Nanobody variants against bacterial ribosomal protein uL29

Target, the large ribosomal subunit protein uL29: MKVKELSELSKEDLEQKEKNLKKQLFELNFQRKMGTVEKPSQFRQCKRDIARIQTIIRERELADERGNKNKK

Starting nanobody, numbered sequentially along its chain: QVQLVESGGGSVQAGGSLRLSCVASGDTSSIKVVGWFRQAPGKEREGVAALYSELDATYYADSVKGRFTVSLDNAKNTVYLQMNSLKPEDTALYYCAALENYDGDDYDLDDFDYWGQGTQVTVSA

All structures and outcomes here are computed, and none has been tested by experiment.

1. Problem: What does L109S, in the binder's CDR3, do to the starting design? Solution: The calculation is about indifferent to it, so the starting design remains the reference, the design to beat. Leu109 rests against the target's Asn29, Phe30 and Lys33, whereas serine makes only a backbone hydrogen bond to Lys33. The binder's Asp106 loses its contacts, including a salt bridge to target Arg32, but its Tyr107 gains a backbone hydrogen bond to that arginine. The gains may offset the losses.

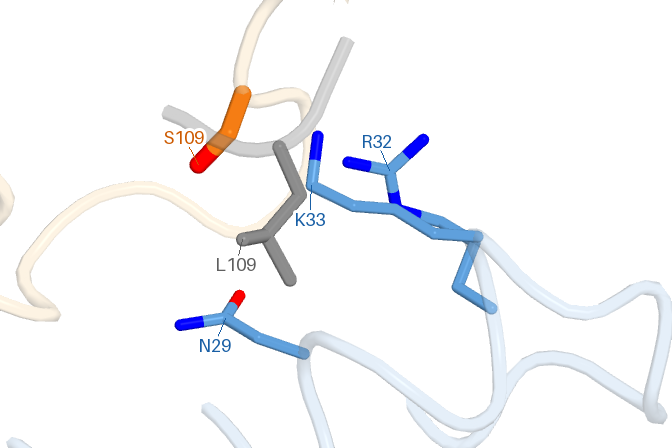
L109S near target Asn29, Arg32 and Lys33, with the old binder laid onto the new pose, the old side chain gray, the new one orange and target residues blue. Throughout, dashed lines are the polar contacts of just the one model drawn; a bond that most other predictions lack is treated as absent in the text.

2. Problem: How does G104Q, also in CDR3, fare? Solution: This variant is favored by the calculation and becomes the reference. Glutamine keeps glycine's backbone hydrogen bond to target Asn29 and adds a side chain that lies against Lys22 and Leu25. The binder's Val33 and Tyr102 now reach target Phe30, and its Asp105 backbone bonds to target Lys47. Covering more of the helical surface probably outweighs the loss of the binder's Asp106 contacts.

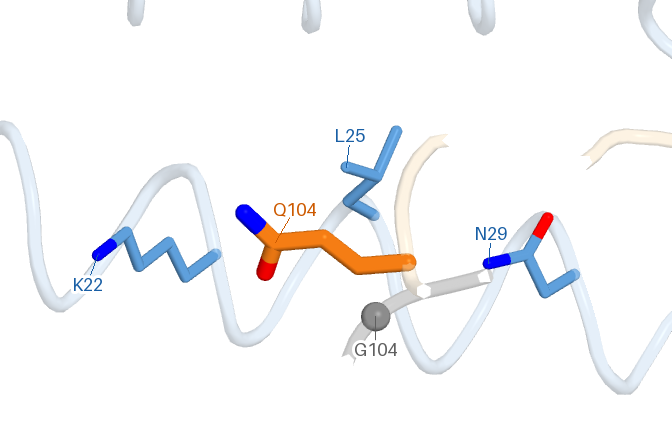
G104Q with target Lys22, Leu25 and Asn29.

3. Problem: What follows from reversing a CDR3 charge with D110K? Solution: The calculation favors the edit, and it joins G104Q in the reference. The binder's Asp110 forms a salt bridge with target Lys33 in the starting design but only grazes it once G104Q is present, and lysine does no more. The contact gained lies elsewhere, a hydrogen bond from binder Tyr107 to target Glu38. The benefit may therefore be indirect, through the shape of the loop.

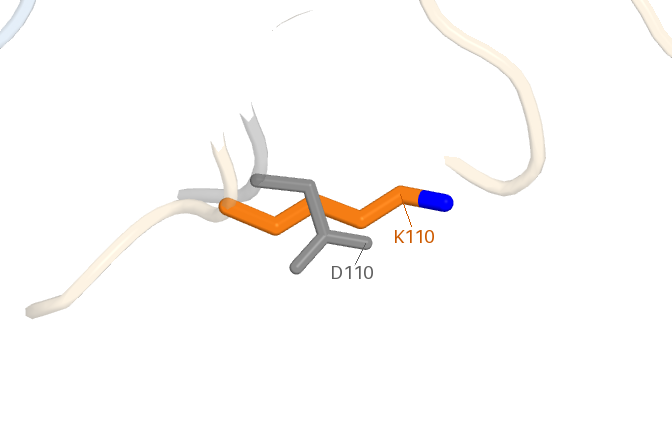
D110K, with no target residue near enough to draw.

4. Problem: How do Y59W in CDR2 and Y107F and L109P in CDR3 perform together? Solution: The combination is disfavored, and the reference stands. Tryptophan keeps Tyr59's contacts with target Phe30, Gln31 and Met34, adding Glu27 and a hydrogen bond to Gln31. The binder's Tyr107 lies against target Arg32, Pro40 and Phe43 and bonds to Glu38, but phenylalanine leaves that site for Phe30 and Lys33. Proline gives up Leu109's hold on target Asn29 and Phe30. CDR3 seems to rearrange, though no single edit can be blamed.

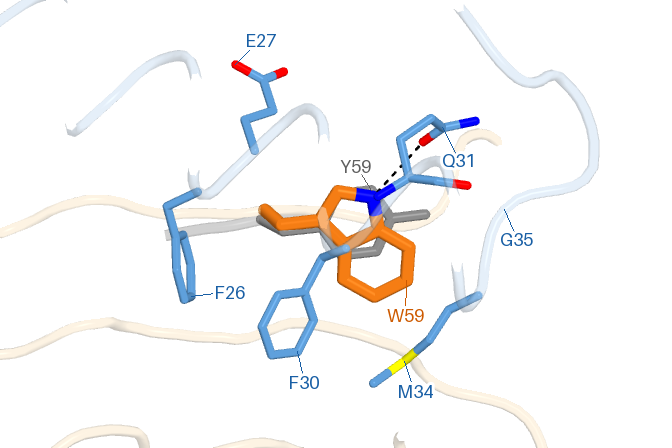
Y59W with target Phe26, Glu27, Phe30, Gln31, Met34 and Gly35.

5. Problem: What is the effect of V34M in the binder's CDR1? Solution: It is disfavored by the calculation and is not kept. Neither valine nor methionine touches the target consistently. The binder's Asp108 gains a salt bridge to target Arg32, while its Tyr107 loses the hydrogen bond to Glu38. The longer side chain may shift the loops from within the nanobody, but the contacts give no firm explanation.

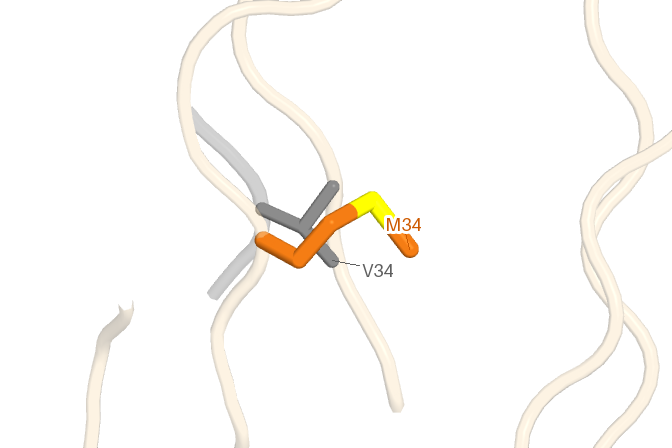
V34M, with no target residue within drawing range.

6. Problem: What happens with V33F, one position earlier in CDR1? Solution: The calculation strongly disfavors it. The binder's Val33 sits against the target's Phe26 and Phe30, and with phenylalanine there the complex cannot be placed reliably. A compact, branched side chain suits a tight space beside aromatic rings, so crowding is a plausible cause.

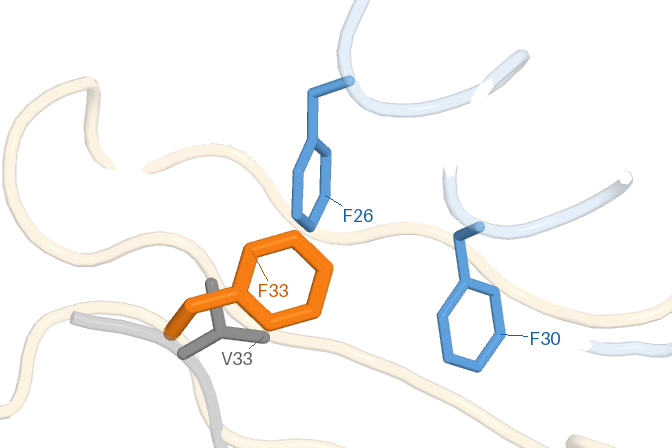
V33F with target Phe26 and Phe30.

7. Problem: What comes of combining L55W in CDR2 with Q104I and Y107R in CDR3? Solution: This variant is heavily disfavored. In the reference, binder Leu55 touches target Lys22, Gln104 meets Leu25 and Asn29, and Tyr107 covers Arg32, Pro40 and Phe43. The variant has no dependable predicted arrangement, so its contacts cannot be read. Added bulk, β-branching in the loop and a positive charge near target Arg32 are all possible causes.

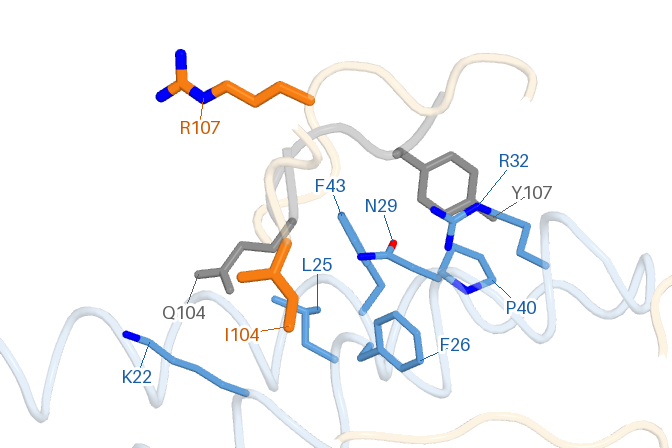
Y107R and Q104I, with the variant laid onto the earlier design's pose, near target Lys22, Leu25, Phe26, Asn29, Arg32, Pro40 and Phe43.

8. Problem: How does the design respond to Y107G alone? Solution: It is disfavored by a wide margin. Glycine retains the backbone hydrogen bond to target Arg32, but the ring's packing against Arg32, Pro40 and Phe43 disappears, as does the hydrogen bond to Glu38. The binder's Asp105 and Leu109 also lose some packing. The backbone bond alone appears insufficient, and glycine may loosen the loop as well.

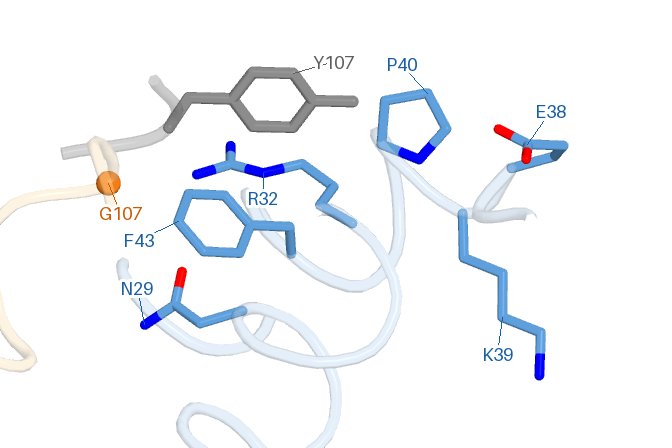
Y107G with target Asn29, Arg32, Glu38, Lys39, Pro40 and Phe43.

9. Problem: What does removing a hydroxyl from CDR2 with Y52F do? Solution: The calculation disfavors it strongly. Either ring lies against target Phe26, so the local contact does not explain the result. The losses fall on binder Tyr107, which parts from target Glu38 and Pro40. The hydroxyl might help organize the binder's loops, although no contact with the target shows such a role.

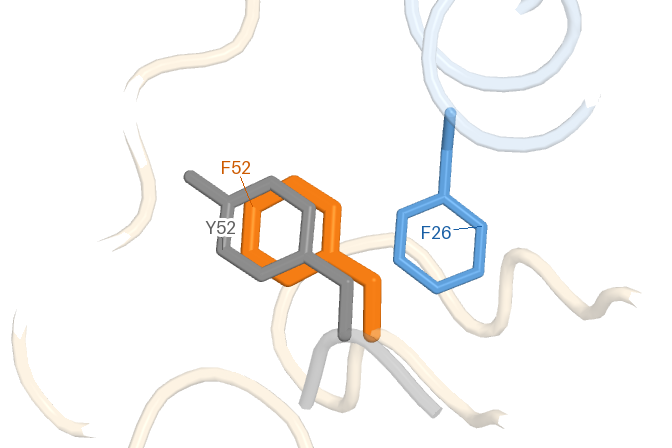
Y52F with target Phe26.

10. Problem: Where does Y107K leave the design? Solution: It is sharply disfavored relative to the reference. Lysine keeps the backbone bond to target Arg32 and reaches Phe43, but loses tyrosine's packing on Arg32 and Pro40. Despite its positive charge, it forms no salt bridge with Glu38. The binder's Ala50 also leaves target Met34. A thin, flexible chain is probably a poor substitute for a broad ring here.

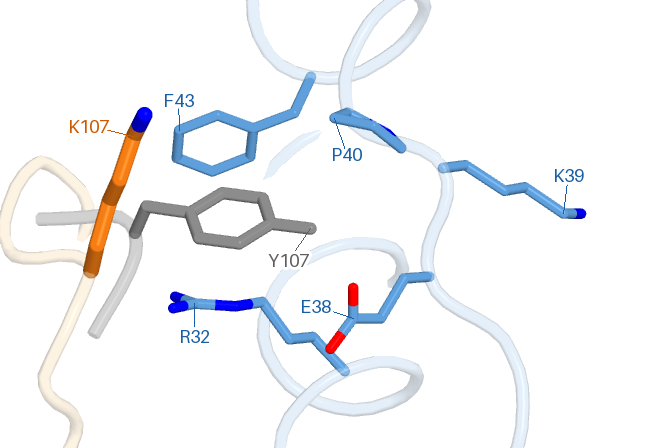
Y107K with target Arg32, Glu38, Lys39, Pro40 and Phe43.

11. Problem: How is Y102F, in CDR3, judged? Solution: The variant is strongly disfavored. The binder's Tyr102 lies against target Phe26 and Phe30 and hydrogen-bonds to Asn29, while phenylalanine keeps only Phe26. Other contacts go too, including binder Tyr107's bond to target Glu38. The hydroxyl likely ties the ring to Asn29 and thereby helps position the loop.

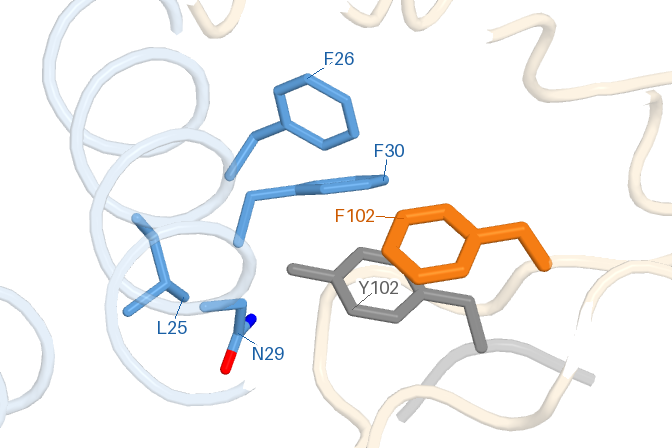
Y102F with target Leu25, Phe26, Asn29 and Phe30.

12. Problem: What results from placing a small amide in CDR3 with Y107N? Solution: The calculation disfavors this edit heavily. Asparagine keeps the backbone bond to target Arg32 and touches Phe43, but lacks tyrosine's packing on Arg32 and Pro40 and its bond to Glu38. The binder's Gln104 also loses its backbone bond to target Asn29. Polarity without the ring's size and reach seems inadequate.

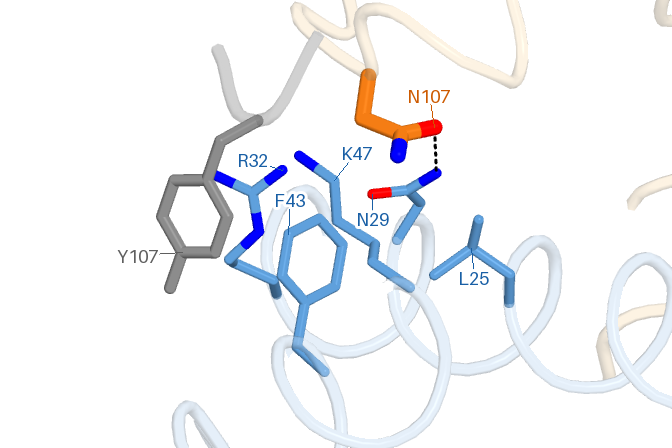
Y107N near target Leu25, Asn29, Arg32, Phe43 and Lys47, with the old binder laid onto the new pose.

13. Problem: How does Y59I in CDR2 compare with the reference? Solution: It is disfavored by the calculation. Isoleucine keeps tyrosine's contacts with target Phe30 and Met34, and trades Gln31 for Phe26 and Glu27. Around it, binder Phe37 and Ala50 both lose target Met34, and Ala50 also loses Phe26. A branched hydrocarbon suits the greasy surface but appears to seat its neighbors less well.

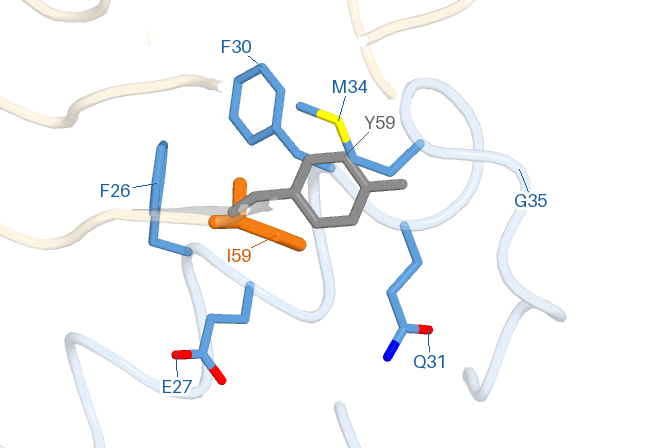
Y59I with target Phe26, Glu27, Phe30, Gln31, Met34 and Gly35.

14. Problem: What about Y59R at the same position? Solution: Arginine is strongly disfavored. The binder's Tyr59 covers target Phe30, Gln31 and Met34, whereas this variant yields no trustworthy placement on the target. Burying a charge against a largely nonpolar patch is a likely cost, which would fit the milder penalty for isoleucine.

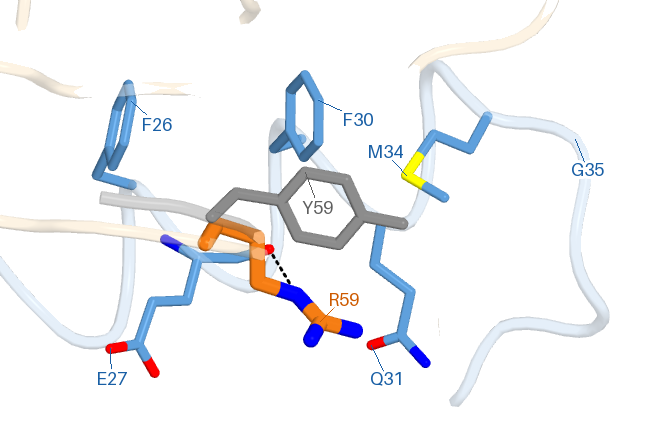
Y59R with target Phe26, Glu27, Phe30, Gln31, Met34 and Gly35.

15. Problem: What do L55S, Y107F and L109S do as a set? Solution: Together they are disfavored by a large margin. The serines replace leucines that touch target Lys22 and the Asn29, Phe30 and Lys33 patch, while phenylalanine lacks the hydroxyl for bonding to Glu38. The modelled complex is too uncertain to give new contacts. L109S is roughly neutral in the starting design, but its share here cannot be separated from the others.

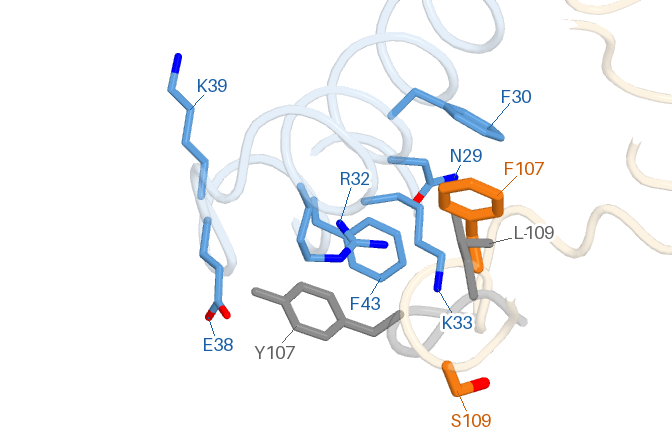
Y107F and L109S, with the variant laid onto the earlier design's pose, near target Asn29, Phe30, Arg32, Lys33, Glu38, Lys39 and Phe43.

16. Problem: How does a different ring, introduced by Y107H, fare? Solution: The calculation strongly disfavors it. Histidine preserves the backbone bond to target Arg32 and the packing on Arg32 and Phe43, yet misses Pro40 and Glu38. The binder's Ala50 and Asp105 also lose packing on target Met34 and Lys47, respectively. Aromatic character alone seems insufficient without tyrosine's reach toward the target's loop.

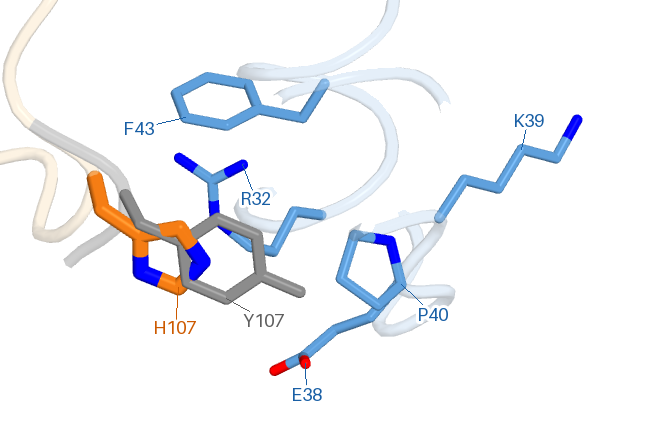
Y107H with target Arg32, Glu38, Lys39, Pro40 and Phe43.

17. Problem: What is the joint effect of N101K, Q104N and L109V in CDR3? Solution: The variant is favored, and all three edits enter the reference. Binder position 101 has no lasting target contact with either residue. Asn104 gives up glutamine's packing on target Leu25, keeps the backbone bond to Asn29 and hydrogen-bonds to the backbone of Lys22 and Phe26. Val109 retains leucine's contacts. The binder's Tyr107 adds packing on target Leu28 and Asn29 and exchanges its Glu38 bond for one to the Lys39 backbone. The loop seems to fit more closely, but no edit can be credited individually.

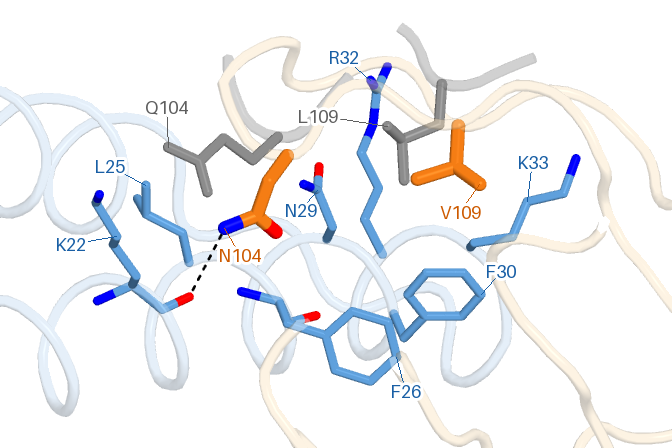
L109V and Q104N with target Lys22, Leu25, Phe26, Asn29, Phe30, Arg32 and Lys33.

18. Problem: What does D103P do within CDR3? Solution: It is heavily disfavored by the calculation. The binder's Asp103 only brushes target Asn29, yet with proline no reliable complex emerges. Proline restricts the backbone and removes an amide hydrogen, which may distort the stretch that presents binder Tyr102 and Asn104 to the target.

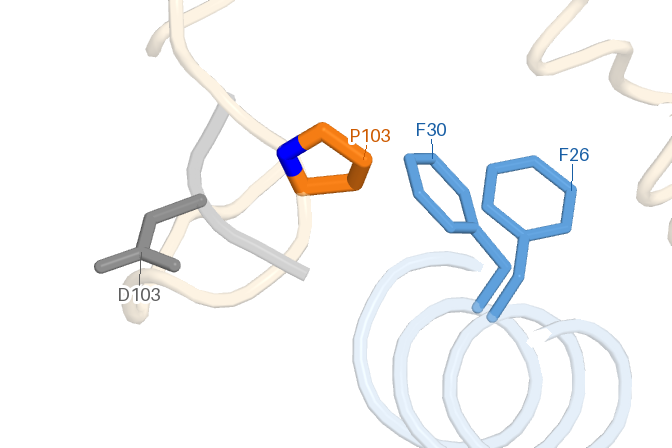
D103P near target Phe26 and Phe30, with the variant laid onto the earlier design's pose.

19. Problem: How does Y107V perform in the current reference? Solution: The calculation strongly disfavors it, leaving the reference unchanged. Valine holds the backbone bond to target Arg32 and touches Arg32 and Phe43. It loses tyrosine's contacts with Leu28, Asn29, Lys39 and Pro40, including the hydrogen bond to the Lys39 backbone. A short hydrophobic side chain apparently cannot span this site.

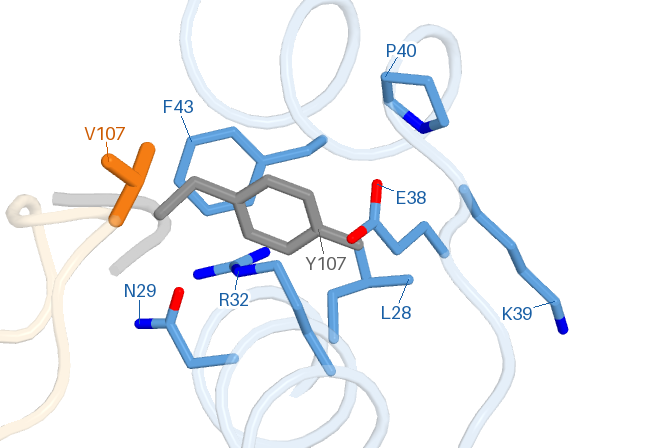
Y107V with target Leu28, Asn29, Arg32, Glu38, Lys39, Pro40 and Phe43.

The best design overall is variant 17, which carries N101K, G104N, L109V and D110K relative to the start. The calculation favors it far above the starting design and models its interface with confidence.

Its sequence: QVQLVESGGGSVQAGGSLRLSCVASGDTSSIKVVGWFRQAPGKEREGVAALYSELDATYYADSVKGRFTVSLDNAKNTVYLQMNSLKPEDTALYYCAALEKYDNDDYDVKDFDYWGQGTQVTVSA

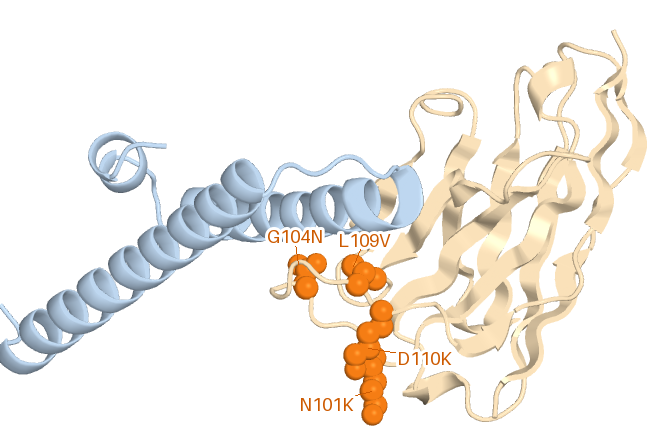
The final complex, with the target pale blue, the binder pale orange and the side chains that differ from the start as orange spheres.

The predictions favor a binder that covers the target's Phe26, Phe30 and Met34 with nonpolar and aromatic side chains. The binder's Val33, Phe37, Ala50, Tyr52, Ala57, Tyr59 and Phe112 share this work. Position 33 does better with compact valine than with phenylalanine, and position 59 prefers tyrosine to isoleucine and especially to arginine. The hydroxyls at binder positions 52 and 102 are both worth keeping, although only Tyr102 shows a hydrogen bond to the target, at Asn29.

In CDR3, the predictions favor tyrosine at 107, its ring spread over target Arg32, Pro40 and Phe43 and its hydroxyl able to reach the loop at Glu38 or Lys39. Every single replacement tried there is strongly disfavored. Binder position 104 suits an amide side chain lying along the target helix, while 109 accepts leucine or valine against Asn29, Phe30 and Lys33. Position 110 prefers lysine to aspartate, and the final design's salt bridge to target Lys33 comes from binder Asp111. The changes to avoid are a smaller or charged residue at binder position 107, extra bulk at 33 or 34, arginine at 59, proline at 103 and the loss of the hydroxyl at 52 or 102.